Recognition of a HEPN domain protein by a helical minibinder

A tyrosine stands in a long loop of the target, a HEPN domain protein from Azospirillum, with a leucine and a phenylalanine a few residues further on. Beside this loop lies a helical surface of mixed charged and nonpolar side chains. An 80-residue minibinder spans both regions with two helices.

Target sequence: MDTDVVRSWIMVAERDLAMIRKAIAGPDPEPAGAAFHCQQAVEKLIKALLVAAGINPPRSHDLGSLIDRLPAEHGLREALLPLQRFTELAVAYRYPTAQLFDDPPDEPTVEEVAGWLAEIETLRTDIIRFLGMP

Starting binder: MSEAERREVEKERQQYREYIEDLEEAMGKLEKWMAELEAKGKSTSNEKSKAIYKDSYEKLLKVYEKFKKKKKKAEKILAQ

Computed backbone of the complex, before any changes:
């Protein structure tokens, strides 16, 4: 296991987690931007697992295809399954819709984003434990 | 309406067509993943795994239903 590369992927995932926390913090939350960082954080955490398994991570933003690159019996594979939806959620919040449709924008709530953040933070903790990292 | 304004309207409408295509592709992936989770839930005797597959399925279904509503709304606008 290349520990320096694995740690580097986890560190850059932490930067996306910080952006999610910032997006829902304070009096002027901006939760619409958080879906992108959720997808980015999970992508980087999966790439850390791929490197730890001796697999060269592909250049892909599709979380499902990245999860499929892990060994079929990988101990964290089941925990990753619901997180693959962040690929599709990032698509859903990429396009402007409100100005053309005369409807309020369909945005995630702060509570939804907080739940997403908790899911991803649990994954990070599980990865560190799984890999025996301090 | 000027020619420049007409080009901007058509450019914006094309962006919504691309959005609908992206939603359709995403919905197809969600359908496949939900089917795989359902099959895994039926084939395992491990209760912990069954609960994980059910939870995962429900989370994917919520996203699928959200996309279905977004697609329907965009299609309605483009039909105007």
């Amino acid at each position: 296991m290349d520990t320096d590369v694995v740690r580097s992927w986890i560190m850059v995932a932490e930067r996306d987690l910080a952006m999610i926390r910032k997006a829902i913090a304070g009096p002027d939350p901006e939760p619409a931007g958080a879906a992108f960082h959720c997808q980015q954080a999970v992508e980087k955490l999966i790439k850390a697992l791929l490197v730890a398994a001796g697999i060269n991570p592909p250049r892909s933003h599709d979380l499902g295809s990245l999860i499929d690159r892990l060994p079929a019996e990988h101990g964290l594979r089941e925990a990753l399954l619901p997180l693959q939806r962040f690929t599709e959620l990032a698509v859903a919040y990429r396009y402007p819709t409100a100005q053309l449709f005369d409807d309020p924008p369909d945005e995630p709530t702060v509570e939804e984003v907080a739940g997403w953040l908790a899911e991803i933070e649990t994954l990070r903790t599980d990865i560190i434990r799984f890999l025996g990292m301090p | 309406m000027s020619e420049a304004e007409r080009r901007e309207v058509e450019k914006e409408r094309q962006q919504y067509r691309e959005y609908i295509e992206d939603l359709e592709e995403a919905m197809g992936k969600l359908e496949k993943w939900m089917a795989e989770l359902e099959a895994k839930g039926k084939s395992t005797s491990n209760e912990k795994s069954k609960a994980i597959y059910k939870d995962s399925y429900e989370k994917l279904l919520k996203v699928y239903e959200k996309f279905k509503k977004k697609k329907k709304k965009a299609e309605k606008i483009l039909a105007q």

All structures here are modelled, and each mutation's effect comes from comparing predicted interfaces, with nothing measured. Each variant is made from, and judged against, the best design so far, called the parent sequence.

1. K59→L ranks lower than the starting binder. K59, on the binder's second helix, lies against target R85 and forms a salt bridge with target E119. Leucine yields no reliable model of the complex, perhaps because it cannot replace that charge pair.

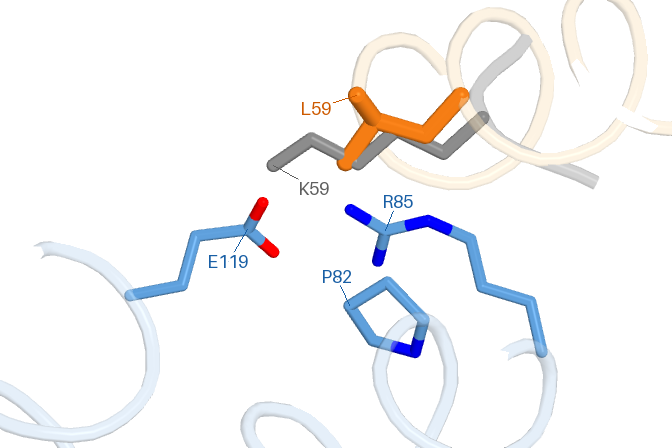
K59→L is shown with the old side chain gray, the new one orange, and target P82, R85 and E119 blue. Only one of the repeated predictions is pictured each time, with dashes for its possible hydrogen bonds; a bond that most other predictions lack is treated as absent in the text.

2. A26→L with K59→T is predicted to diminish binding. The binder's small A26, on the first helix, rests on target E88, and threonine at 59 has no charge to offer target E119. The variant cannot be placed with confidence, and either mutation could be responsible.

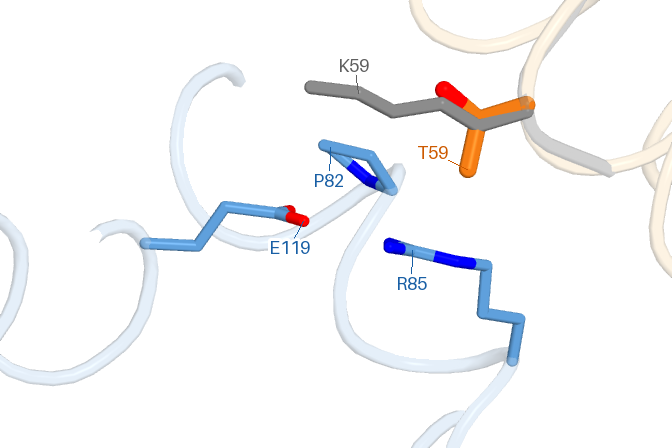
K59→T is overlaid on the parent's pose beside target P82, R85 and E119.

3. S56→K ranks lower. The serine sits on the second helix against target P82. A long, charged lysine may be hard to fit there, though no dependable pose emerges to confirm this.

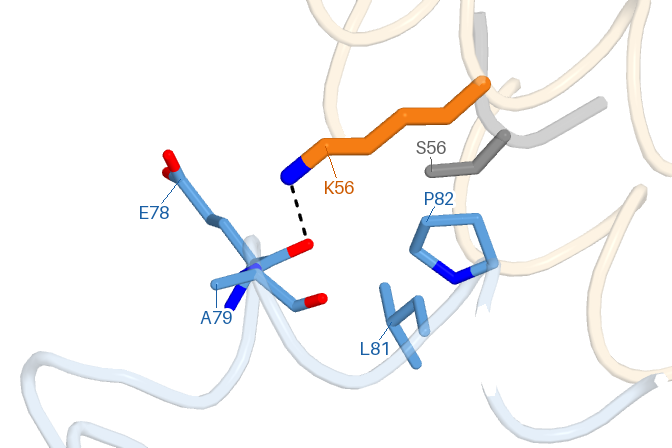
S56→K appears with target E78, A79, L81 and P82.

4. E18→V leaves the ranking essentially unchanged and is not kept. Glutamate and valine alike only graze target Y95, which suggests that this first-helix position is peripheral.

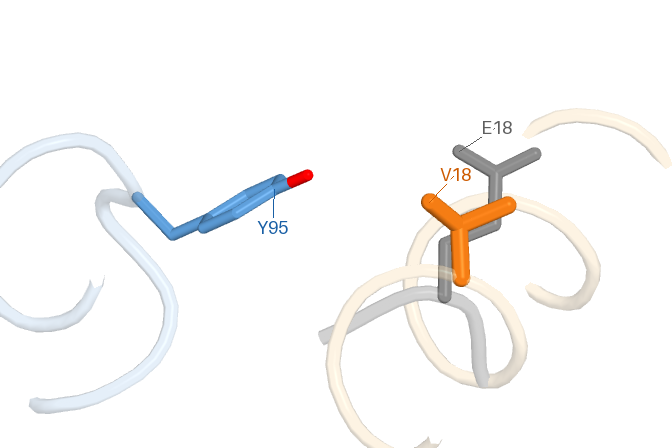
E18→V is drawn beside target Y95.

5. K59→D is predicted to diminish binding. An acid replaces the base that pairs with target E119, and the binder's placement becomes uncertain. Since leucine also ranks lower, the lost salt bridge is a simpler explanation than repulsion alone.

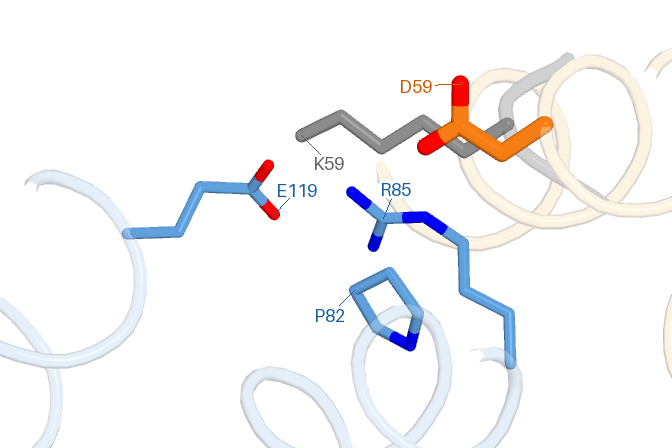
K59→D appears with target P82, R85 and E119.

6. K70→Q ranks far higher and is carried forward. This second-helix position trades a salt bridge with target D106 for packing against target P105, while binder Q15 and D22 gain contacts with target L100 and V91, respectively. A neutral amide may let the binder settle better along the loop.

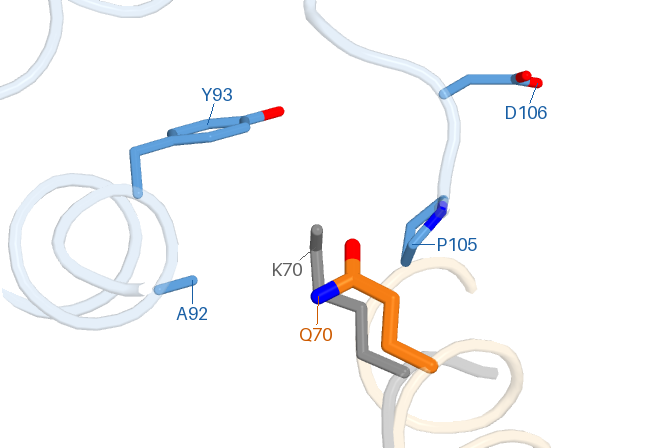
K70→Q is shown among target A92, Y93, P105 and D106.

7. Q15→R, Y16→F and K59→L together rank far lower. In the parent sequence, binder Q15 and Y16 both touch target L100, and Y16 hydrogen bonds to its backbone. Phenylalanine lacks tyrosine's hydroxyl, and K59→L is already unfavorable alone. No credible pose remains, and the three effects cannot be separated.

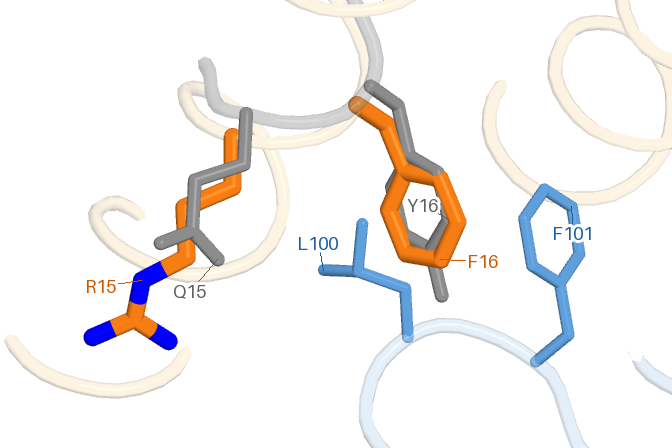
Y16→F and Q15→R appear with target L100 and F101.

8. Y19→D, D22→E and A26→Q, all on the first helix, are predicted to diminish binding. Aspartate loses the ring's packing on target Y95 and F101. Glutamate at 22 gives up a salt bridge to target R94 and a hydrogen bond to target Y95. Glutamine reaches target V91, apparently too little compensation for a looser hold on the loop.

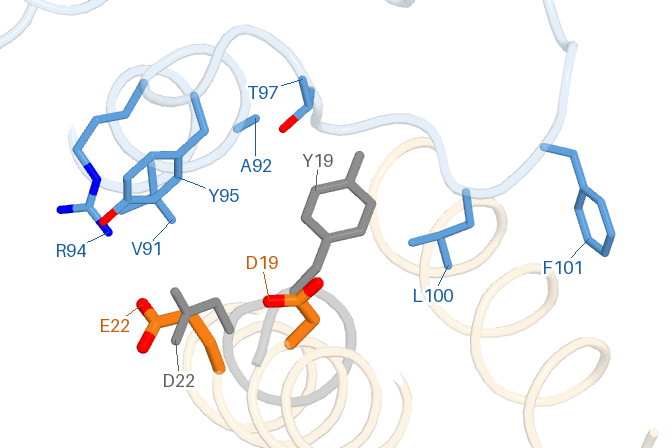
Y19→D and D22→E are drawn with target V91, R94, Y95 and F101.

9. Y16→E, L60→R and F67→P rank far lower as a set. They remove side chains that pack on target L100 and F101, on R85, and on E88 and A92, respectively. The complex is no longer modelled reliably. Arginine may repel target R85, and proline probably disrupts the second helix.

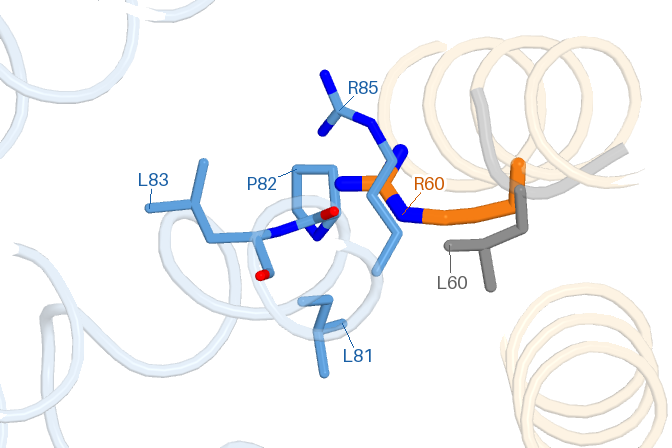
L60→R is overlaid on the parent's pose near target L81, P82 and R85.

10. With Y19→W, the design ranks lower. Tryptophan still meets target Y95 but exchanges target F101 for L100, while binder Q15, Y16 and D22 each lose some packing. The larger ring seems to unsettle its neighbors, so aromatic character alone may not suffice.

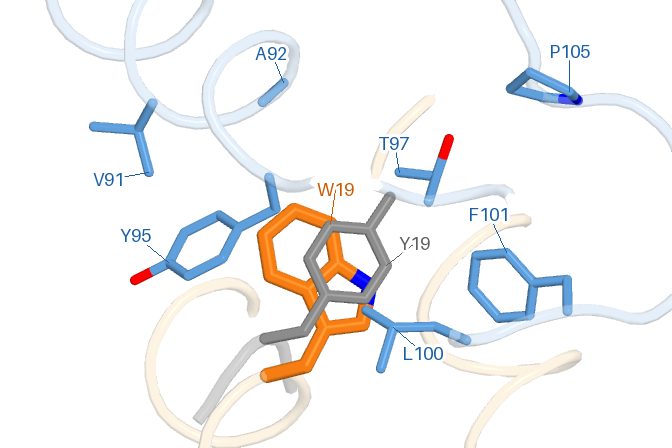
Y19→W is shown among target Y95, T97, L100 and F101.

11. W33→T with K59→Y is predicted to diminish binding. Threonine, on the first helix, touches target L81 and hydrogen bonds to target Q84, but loses tryptophan's contact with target E88. Tyrosine stays against target R85 without bridging to E119. The pose shifts, bringing binder E25 near the like charge of target D62.

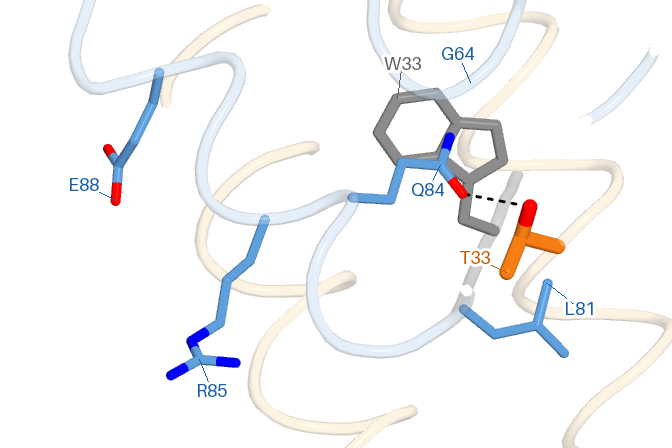
W33→T appears with target L81, Q84 and E88.

12. The combination of W33→L, S56→A and K59→G ranks lower. Leucine retains target Q84 but not E88, and alanine preserves the contact with target P82. Glycine loses the salt bridge and hardly reaches target R85, a plausible cost given the other mutations at 59.

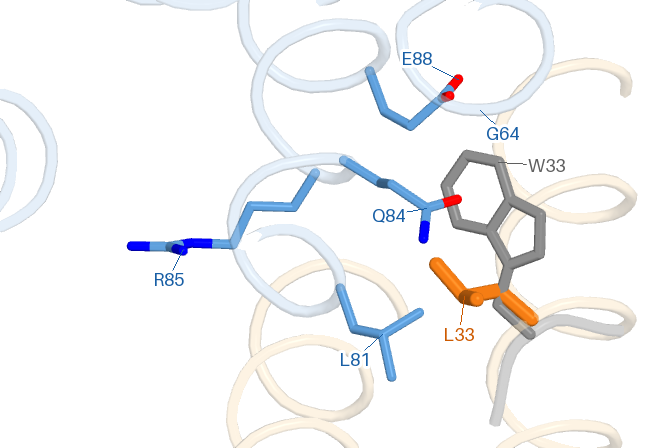
W33→L is drawn with target L81, Q84 and E88.

13. E5→L with L60→A is predicted to boost binding, and both enter the parent sequence. Position 5, early in the first helix, has no stable target contact before or after. Alanine largely withdraws from target R85, while binder W33 and S56 gain packing on target L81. Less bulk may let the helices seat better, though neither mutation is tested alone.

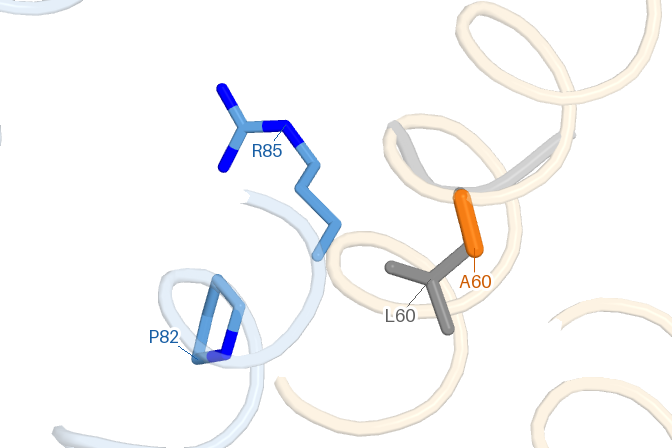
L60→A is shown beside target P82 and R85.

14. E8→Q, E25→K and F67→S together rank far higher, and all are kept. Glutamine makes a new contact with target L100, position 25 stays off the interface, and serine gives up most of the ring's packing on target E88 and A92. Binder L5 and V9 now meet target L100 in place of binder Q15 and Y16. Removing the ring may permit this rearrangement, but the credit belongs to the set.

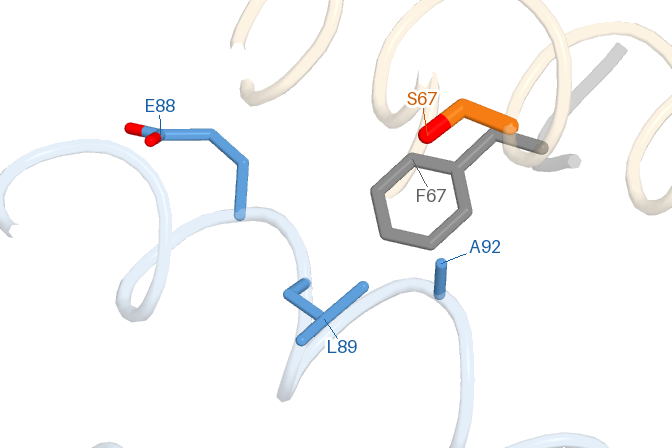
F67→S appears with target E88, L89 and A92.

15. W33→F with S67→A ranks about level, so the parent sequence stands. Phenylalanine covers target L81 and Q84 as tryptophan does, and alanine, like serine, only brushes target A92. Keeping one residue aromatic and the other small appears sufficient.

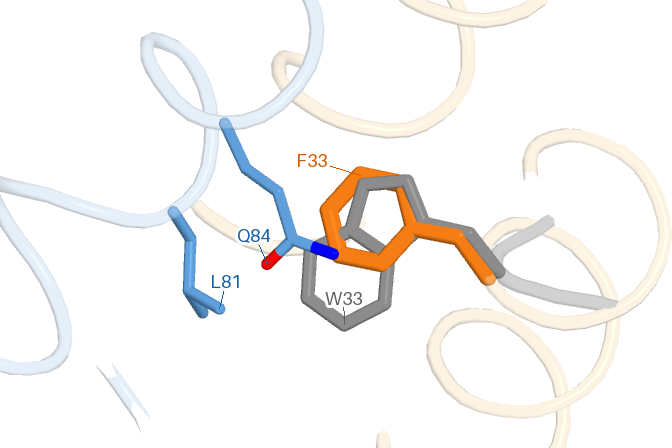
W33→F is drawn beside target L81 and Q84.

16. L5→P, S56→L and V63→W are predicted to diminish binding sharply. Proline loses target L100 and may distort the first helix, where binder Q8, E12 and Y16 also lose loop interactions. Leucine at 56 keeps target L81 and P82. Tryptophan, on the second helix, leaves target E88 and reaches target Y93 and W116, but the added contacts evidently do not offset the losses.

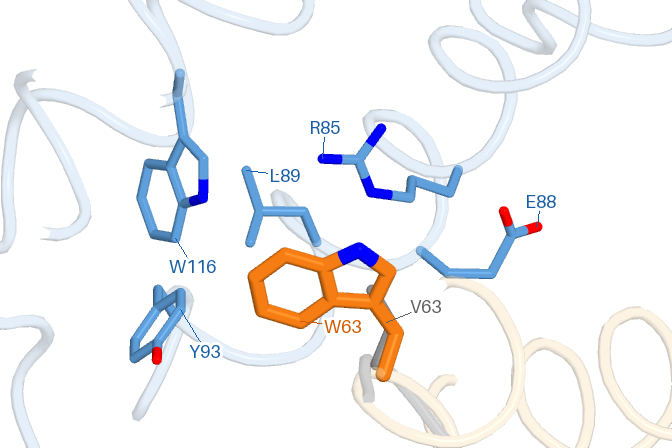
V63→W is shown among target R85, E88, L89, Y93 and W116.

17. E12→N makes little difference to the ranking and is not adopted. The shorter side chain, on the first helix, still touches target A98 and F101 but loses hydrogen bonds to the backbone of target Q99 and L100. New contacts, from binder R13 to target F101 and binder Q70 to the backbone of target A92, may compensate.

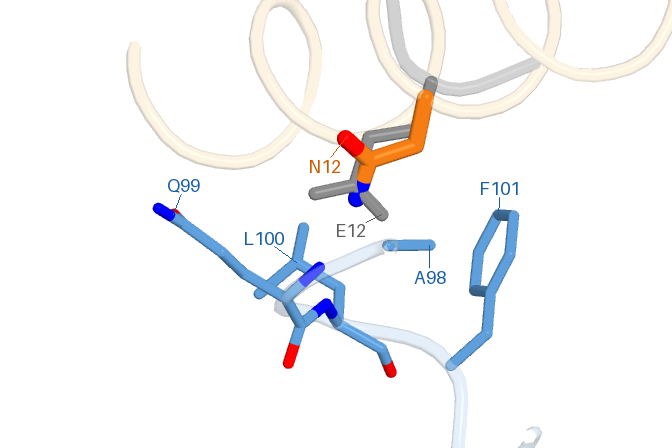
E12→N appears with target A98, Q99, L100 and F101.

18. A26→G ranks on a par with the parent sequence, which is retained. Glycine loses most of alanine's packing on target E88 and V91, and binder Y53 loses its hydrogen bond to target E78, while binder R13 gains target F101. The contacts do not clearly explain the tolerance.

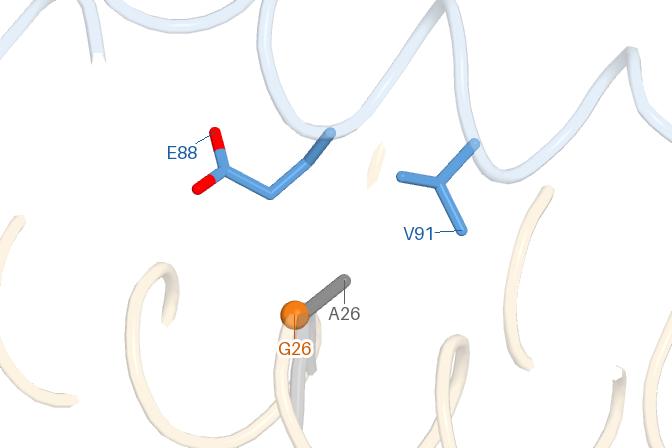
A26→G is drawn beside target E88 and V91.

The best design is variant 14, which carries E5→L, E8→Q, E25→K, L60→A, F67→S and K70→Q. It ranks far higher than the start, and its interface is predicted with confidence.

Final binder: MSEALRRQVEKERQQYREYIEDLEKAMGKLEKWMAELEAKGKSTSNEKSKAIYKDSYEKALKVYEKSKKQKKKAEKILAQ

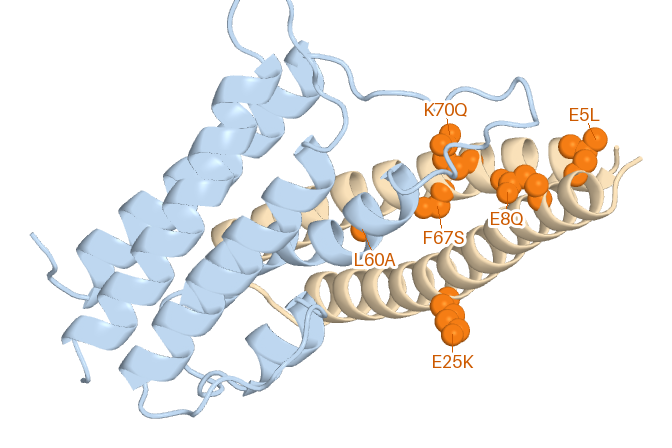
The final complex shows the target in pale blue, the binder in pale orange, and side chains changed from the start as orange spheres.

The predictions favor a binder that wraps the target's loop. Binder L5, Q8, V9 and E12 gather around target L100, while binder Y16, Y19, Q70, K73 and A74 surround target Y95. Tyrosine is preferred to tryptophan at binder position 19, and glutamine is much preferred to lysine at 70.

Along the target's helices, the models favor lysine at binder position 59 to pair with target E119, an aromatic ring at 33 against target L81 and Q84, and compact residues at 56 and 63. Small side chains at 60 and 67 accompany gains, though only in combination with other mutations. Binder positions 12, 18 and 26 tolerate the single mutations tried. The predictions argue against removing the charge at 59, placing lysine at 56 and, less certainly, adding bulk at 63 or proline within either helix.